Nanobody substitutions at an acidic, partly greasy face of a nucleoid-associated protein

The target, the nucleoid-associated protein CFH44_00149 from Pseudomonadota, offers a binder two kinds of chemistry side by side. A short strand and the neighboring helix expose isoleucine, alanine and methionine, which favor nonpolar contact. Around them lies a dense set of aspartates and glutamates, which favor positive charge or hydrogen bonds and repel other acids. A binder has to cover the greasy part without leaving the acids unanswered. The binder here is a nanobody, altered by a few substitutions at a time. Everything below is computed, not measured: the structures are modelled, and each judgment of binding reflects how confident a model is in the interface.

Target sequence: MVGMGDMMGMMKKAKQMQKDMEKMQKDLEKVEMSSTIADMVTVTVSGKGDMKALKIEDSAMADKETLEDMILAAFNDAKDKANAHTEAEMKKITGGINIPGF

Starting nanobody: EVQLVESGGGQVETGGSLRLSCQASGSISSLKFAAWFRQRPGKEREFVATIIVRVGRTTYGSSVKGRFTISRDNAKSTVYLQMNSLKPEDTAVYYCYAFFPDGDSWGQGTQVTVSS

Here is the predicted structure of the unmutated complex.
């Protein structure tokens, strides 16, 4: 049976974890991840995955379909980086424990 | 860092075929994007073919569509470019490009020369 001091300690950790998650969610808009394909296309996304910027070099403009592929690849990679960042930050807050409702 | 080495270039007559190979120094199982580029004499580097691994899509520059095929073989850690019905305007240095989660790599290029 858990003692009163142990119960209060667990409740304090849970409250701190909630505050850390709230701060992380607010900070995600300020995190930026970028990917560059072939020195021709750069996509930047936020930590929430919003596309913040797309830069296309003139050398990439010669063929529409291959440009589209570079944009897709760059965006998907930038999203992967943002997702990996969020997952890593969540693990720091939860210690790797799955928390129901989060 | 993954290193890429192209091979299979050389001289061929108009209408001929070549297969270029781009061998990686390590596994390509994590490959996200691969492409072949070429630089024709006096021209800027241009796309030839692309593969987006996540969606399994291949795409070709308009000048090579229907004649060239990009593929890969994870067991051999190799990306290929099959070039058929070659024309003198295909004469170029061909470069392999590969993009992995940890970064990208370029090959050093292989010369393809198509004679009239």

Residues are numbered sequentially along each chain, not by an antibody scheme. In the starting design, F33 in CDR1 lies against target residues I37, D69 and A73, while K32 forms salt bridges with D77 and D80. In CDR2, R54 pairs with D80, R57 pairs with D69, and T50 and T59 hydrogen-bond to D69. In CDR3, Y97 reaches A38 and F99 covers I37 and D77. Framework residues F37, F47 and W106 add contacts around A38, M40, T66 and M70.

1. The first design carries F33→A + R57→P, and its predicted binding is reduced relative to the starting design, which remains the best design so far. F33 in CDR1 covers I37, D69 and A73, and R57 in CDR2 forms a salt bridge with D69. The model finds no reliable placement for the variant, so its new contacts cannot be read. A likely reason is that alanine offers far less nonpolar surface and proline carries no charge to meet D69, though the two effects cannot be separated.

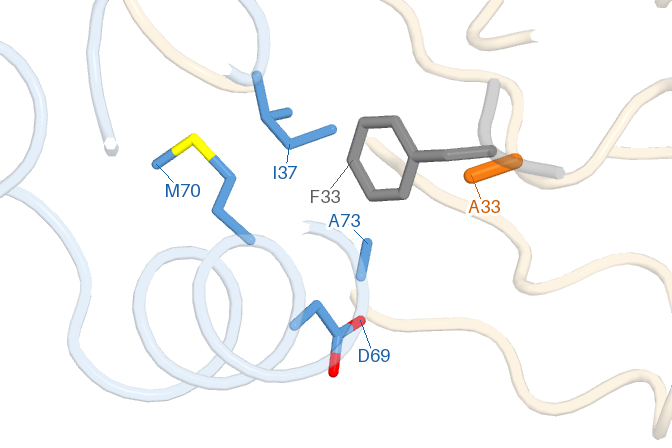
F33→A laid onto the earlier design's pose, near target residues I37, D69, M70 and A73, with the old side chain gray, the new one orange and the target's residues blue. Each close-up shows one of several predicted models, with close polar atoms joined by dashes; the text goes by what most predictions agree on, which may be fewer bonds.

2. The next design combines F99→W + D104→E, both in CDR3. It is less likely to bind, by the model, and the starting design stays the best so far. F99 rests on I37 and D77 of the target, whereas D104 only grazes T36 and A38. The variant's pose is too uncertain to interpret. Tryptophan is larger than phenylalanine, so a poorer fit is possible, but the contacts do not settle it.

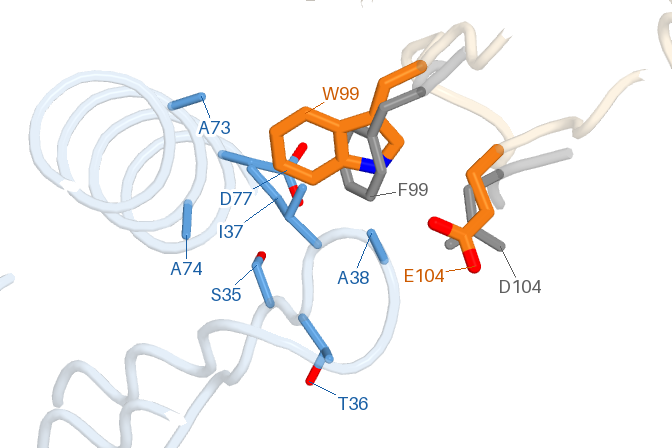
F99→W + D104→E near target residues S35, T36, I37, A38, A73, A74 and D77.

3. With I52→V + R54→H in CDR2, predicted binding is improved, and this becomes the best design so far. V52 keeps its contact with D69 but gives up L72. H54 has no steady contact, where R54 had touched N76 and paired with D80. Elsewhere F33 gains M70 and R57 gains a second salt bridge, to E68, while T59 no longer packs against D69. The direct contacts at the two changed positions shrink, so they do not explain the gain.

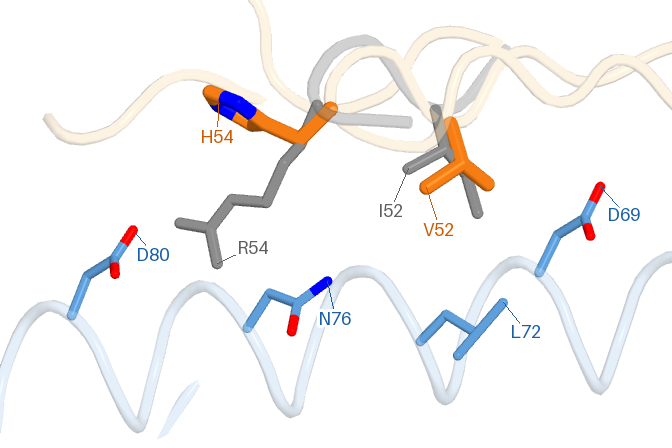
I52→V + R54→H near target residues D69, L72, N76 and D80.

4. Y97→I + F99→H, again in CDR3, is predicted to strengthen binding, and the result is carried forward as the best design so far. I97 keeps A38 but loses contact with I37 and the tyrosine's hydrogen bond to the backbone of A38. H99 still touches I37 and adds hydrogen bonds to S35, D77 and the backbone of T36. V52 also gains A73, H54 gains N76 and D104 gains a hydrogen bond to the backbone of A38, while K32 loses its salt bridge with D77. The polar ring at 99 may suit the mix of acid and strand better than a purely greasy one, but the pair was changed together.

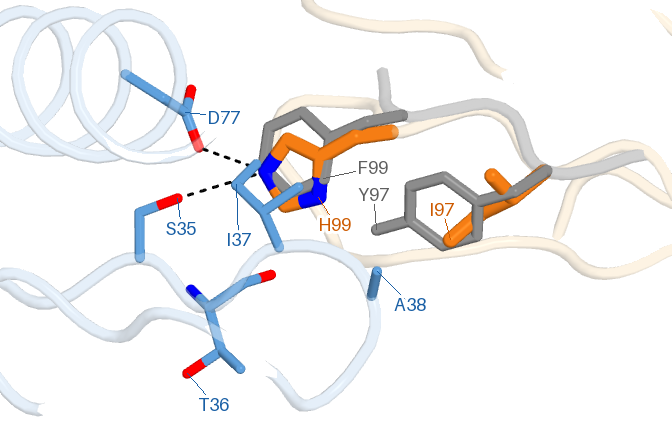
Y97→I + F99→H near target residues S35, T36, I37, A38 and D77.

5. Four substitutions come together here: T58→N + T59→L in CDR2 and I97→L + P101→R in CDR3. Predicted binding is weaker than for the best design so far, which is kept. The nanobody also settles in a different place. L59 leaves E65 and D69 for M21, M90, I93 and T94, and L97 leaves A38 for M7, M10 and M11. N58 only brushes M90, and R101 finds no steady partner. The added nonpolar bulk may favor other greasy surfaces of the target over the intended site.

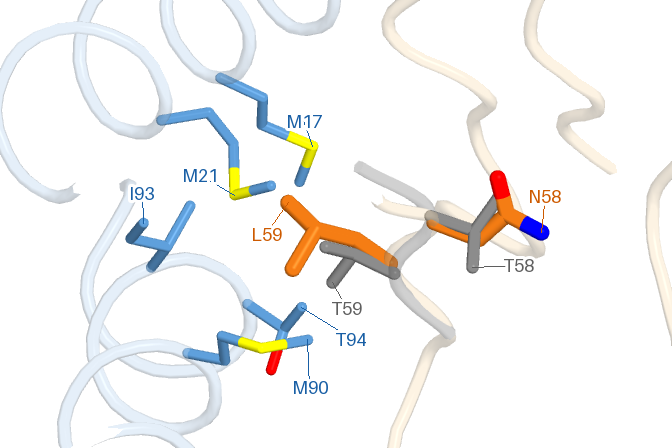
T58→N + T59→L, with the old binder laid onto the new pose, near target residues M17, M21, M90, I93 and T94.

6. F33→L + H99→A is predicted to be strongly harmful, and the best design so far is unchanged. Before the change, F33 covers I37, D69, M70 and A73, while H99 touches I37 and hydrogen-bonds to S35, D77 and the backbone of T36. No dependable pose emerges for the variant. Both substitutions remove an aromatic ring, and alanine also removes the side chain's hydrogen bonds, which plausibly weakens the center of the interface.

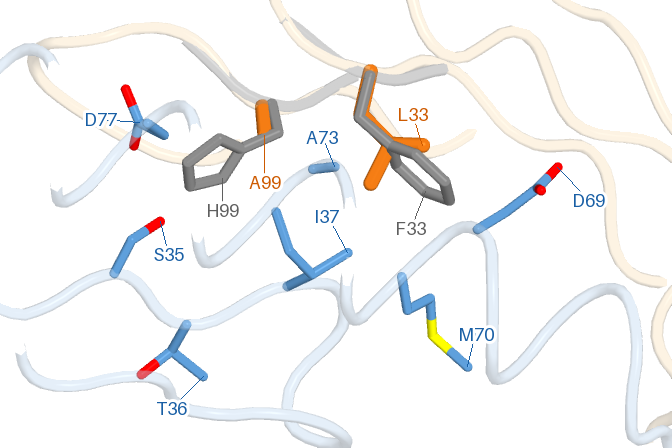
F33→L + H99→A laid onto the earlier design's pose, near target residues S35, T36, I37, D69, M70, A73 and D77.

7. V52→I + H54→R returns two CDR2 positions to their starting residues. By the model, this design is far less likely to bind, and it is not carried forward. V52 had been resting on D69, L72 and A73, and H54 on N76. The variant cannot be placed with confidence, so nothing shows whether the larger isoleucine, the arginine or their combination is responsible.

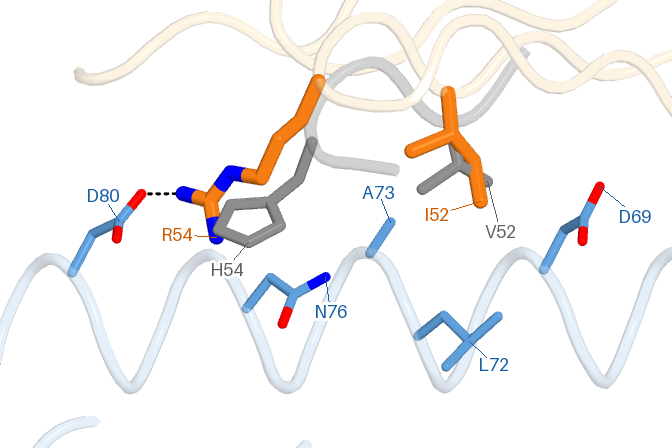
V52→I + H54→R near target residues D69, L72, A73, N76 and D80.

8. This design joins S29→G in CDR1, T50→H in CDR2, and I97→Y + P101→S in CDR3. The set is predicted to be helpful, and it becomes the best design so far. H50 keeps the hydrogen bond to D69 and adds packing against T66 and D69. Y97 restores contact with I37 and the hydrogen bond to the backbone of A38. G29 has no steady target contact, and S101 merely grazes D77. W106 gains a hydrogen bond to D39, while F33 loses D69 and R57 loses E68 and L72. The larger polar rings at 50 and 97 are the likeliest contributors, although neither is isolated.

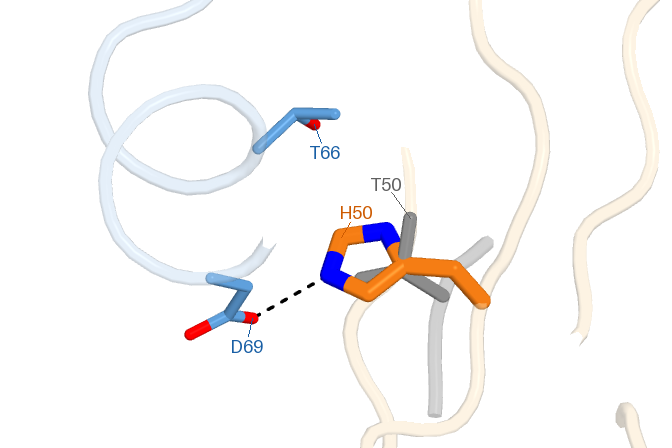
T50→H near target residues T66 and D69.

9. T58→L in CDR2 is paired with H99→L in CDR3, and predicted binding is reduced; the best design so far stands. Residue 58 has no steady target contact before or after. L99 still packs against I37 and D77 but loses the hydrogen bonds to D77 and the backbone of T36, while F37 gains A38. Leucine cannot offer D77 a polar partner, which may account for part of the loss.

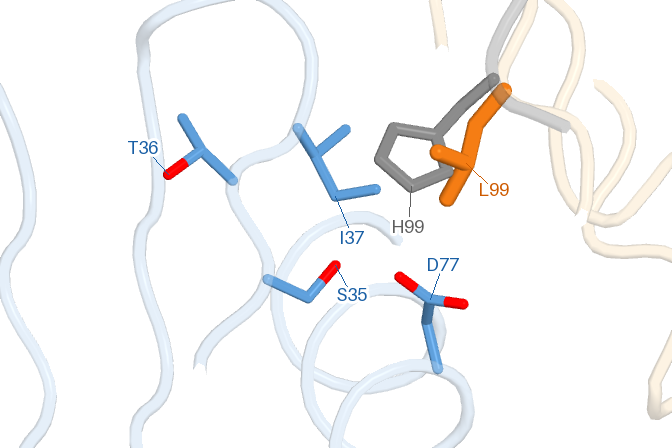
H99→L near target residues S35, T36, I37 and D77.

10. F33→D + Y97→H is less likely to bind, by the model, and is set aside. The pose shifts. D33 has no steady target contact, where F33 had covered I37, M70 and A73, and H97 only skims D39, where Y97 had held I37 and A38. An aspartate is a poor match for a greasy patch ringed by acids, so its charge is a plausible cause, with the loss of tyrosine possibly adding to it.

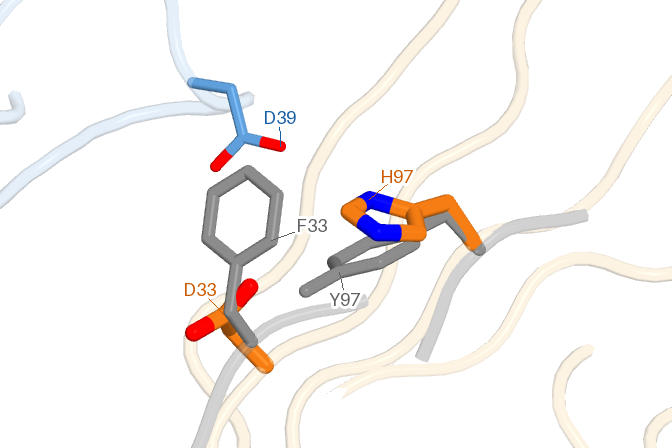
F33→D + Y97→H, with the old binder laid onto the new pose, near target residue D39.

11. Two CDR2 substitutions, H50→T + H54→R, leave predicted binding about unchanged, so the best design so far is kept. T50 retains the hydrogen bond to D69 but loses packing against T66 and D69. R54 keeps N76 and adds a salt bridge with D80. F33 regains D69, and R57 regains E68 and L72. The new charge pairing may offset the smaller side chain at 50.

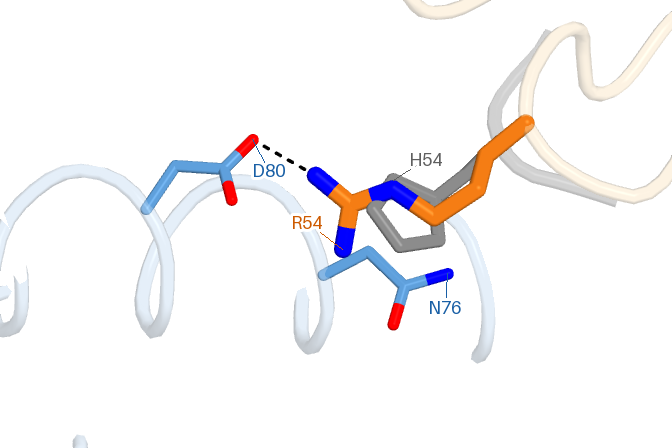
H54→R near target residues N76 and D80.

12. When H54→R is combined with R57→L, predicted binding is much weaker, and the best design so far remains in place. R54 again touches N76 and pairs with D80. L57 still lies against D69 but has lost the salt bridge. Leaving that aspartate without its positive partner is the likelier problem, since the same arginine at 54 came at no cost alongside H50→T, but R57→L is not tested alone.

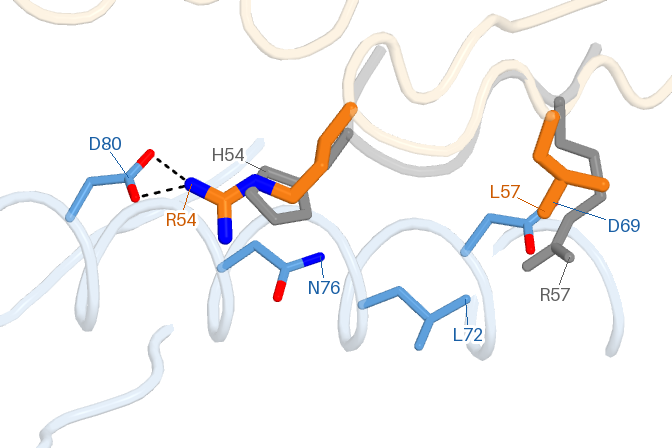
H54→R + R57→L near target residues D69, L72, N76 and D80.

13. K32→D + F33→Y in CDR1, T59→V in CDR2 and Y97→V in CDR3 are made together, and the combination is predicted to be severely harmful. The best design so far does not change. D32 replaces a salt bridge to D80 with a like charge close to D77. Y33 keeps all of F33's contacts. V59 holds E65 but loses the hydrogen bond to D69, and V97 keeps only A38. D104 gains a hydrogen bond to the backbone of A38 but sits near the like-charged D39. Repulsion between acids is a reasonable suspect, though four changes blur the cause.

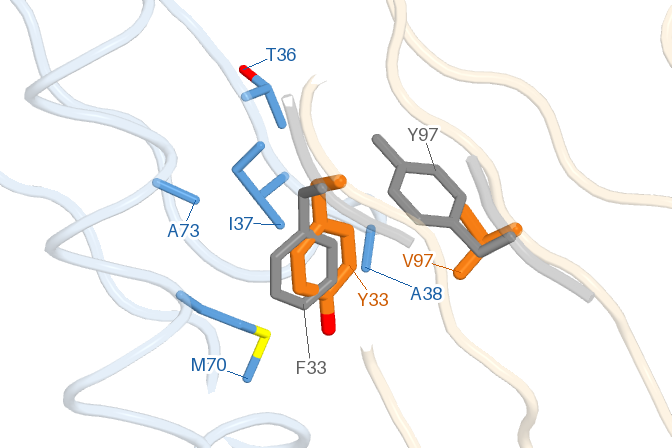
F33→Y + Y97→V near target residues T36, I37, A38, M70 and A73.

14. K32→H + Y97→I is far less likely to bind, by the model, and the best design so far is retained. H32 exchanges the salt bridge with D80 for a hydrogen bond to D77. I97 stays on A38 but loses I37 and the hydrogen bond to the backbone of A38, and W106 loses its bond to D39. Weaker charge pairing and a lost polar contact both fit the drop, and their shares are unknown.

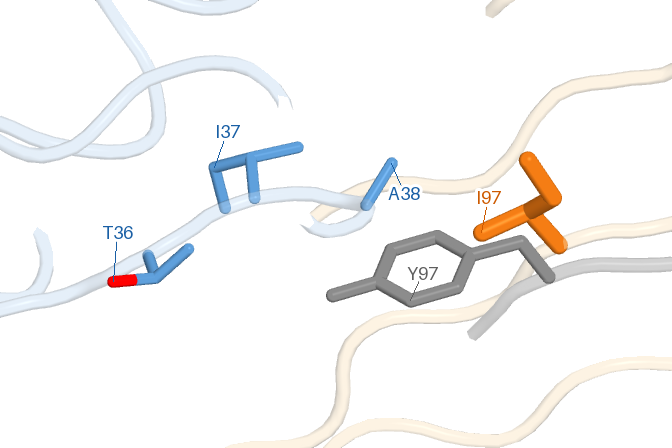
Y97→I near target residues T36, I37 and A38.

15. H54→R + H99→L is predicted to be harmless, with binding about level, and the best design so far is kept. R54 adds the salt bridge with D80, while L99 keeps I37 and D77 without the hydrogen bonds. K32 gains contact and a salt bridge with D77, Y97 gains a hydrogen bond to the backbone of T36, and V52 loses A73. The extra charge pairing may make up for the polar contacts lost at 99.

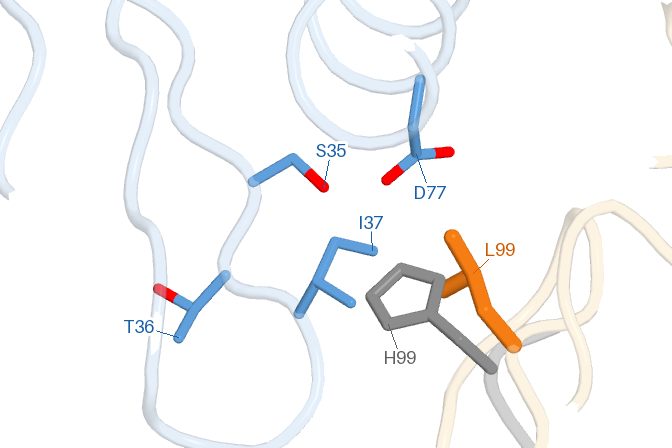
H99→L near target residues S35, T36, I37 and D77.

16. For T59→N + H99→S, predicted binding is reduced, and the design is not adopted. N59 hydrogen-bonds to E65 and still packs there, but no longer bonds to D69. S99 barely meets I37 and loses its bonds to D77 and the backbone of T36. F37 gains A38, and V52 loses A73. Serine is probably too small to replace histidine here, though the change at 59 may also contribute.

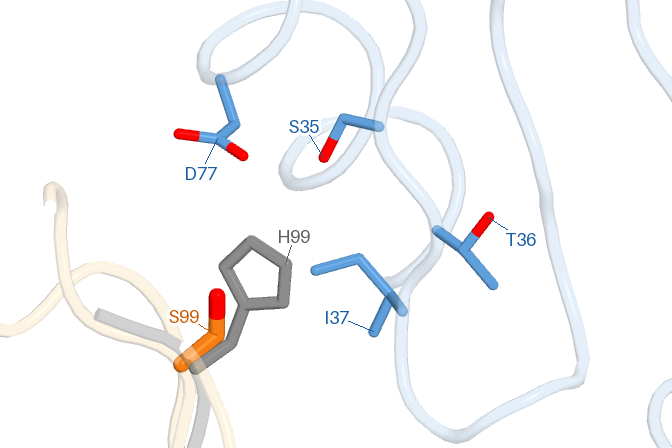
H99→S near target residues S35, T36, I37 and D77.

17. H50→T + Y97→L is predicted to weaken binding, leaving the best design so far as it was. T50 keeps its hydrogen bond to D69 but not the packing. L97 holds A38 and loses I37, along with the hydrogen bond to the backbone of A38. F33 regains D69, R57 regains E68 and L72, and W106 loses D39. Leucine cannot form the tyrosine's hydrogen bond, which may matter more than the change at 50.

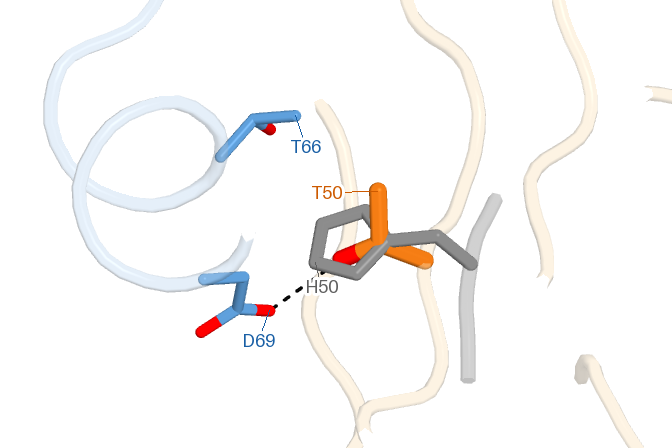
H50→T near target residues T66 and D69.

18. F33→I + H50→P is predicted to be strongly harmful, and the best design so far is again retained. I33 keeps I37 and A73 but loses M70. P50 barely reaches D69, where H50 had packed and hydrogen-bonded. F37 gains A38 and K65 gains a salt bridge with E65, evidently without compensating. Losing the aromatic ring at 33 and the polar ring at 50 both fit the result.

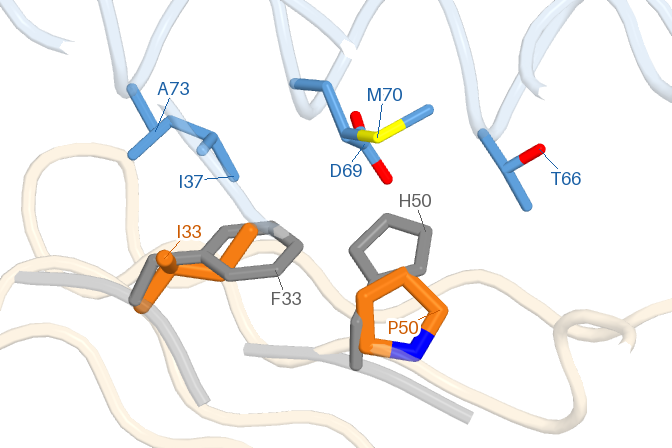
F33→I + H50→P near target residues I37, T66, D69, M70 and A73.

The best design overall is the eighth. Its predicted binding is far stronger than that of the starting design, and its modelled interface is confident. It differs from the start by S29→G, T50→H, I52→V, R54→H, F99→H and P101→S; position 97 is tyrosine again, as it was at the outset.

Final nanobody: EVQLVESGGGQVETGGSLRLSCQASGSIGSLKFAAWFRQRPGKEREFVAHIVVHVGRTTYGSSVKGRFTISRDNAKSTVYLQMNSLKPEDTAVYYCYAHFSDGDSWGQGTQVTVSS

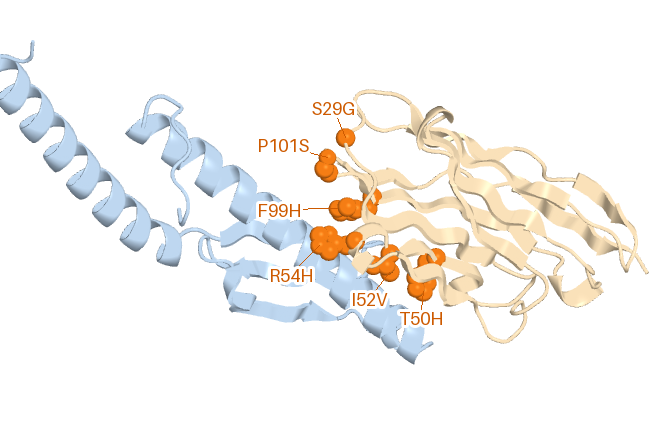
The whole final complex, with the target pale blue, the binder pale orange, and the side chains that differ from the start shown as orange spheres.

For this target, the predictions favor a greasy aromatic center surrounded by side chains that answer acids. Position 33 appears to need phenylalanine over I37, M70 and A73: alanine, leucine, isoleucine and aspartate all appear in weaker designs, and tyrosine, which keeps the contacts, was tried only among other changes. Position 97 favors tyrosine, which combines contact with I37 and A38 with a hydrogen bond to the backbone of A38. Isoleucine there was once part of an improvement, but replacing the later tyrosine with isoleucine, leucine, valine or histidine always accompanied a loss.

Positive charge is favored at 57, facing D69, and at 32, facing D80. Position 54 is more tolerant, since histidine and arginine can perform alike, depending on what accompanies them. Histidine suits 50 and 99, where it can both pack and hydrogen-bond; threonine at 50 and leucine at 99 were each harmless in one pairing and part of a loss in another. Threonine at 59 and valine at 52 are also favored, with less certainty.

What to avoid is an acid facing the target's aspartates, the loss of the positive charge at 57, small residues at 33 or 99, and extra nonpolar bulk at the edges, which accompanied a move to another surface. Nearly every substitution was tested in company, so these preferences are best treated as hypotheses for single changes. F37, F47 and W106 also contribute contacts but were never varied, so their importance remains untested.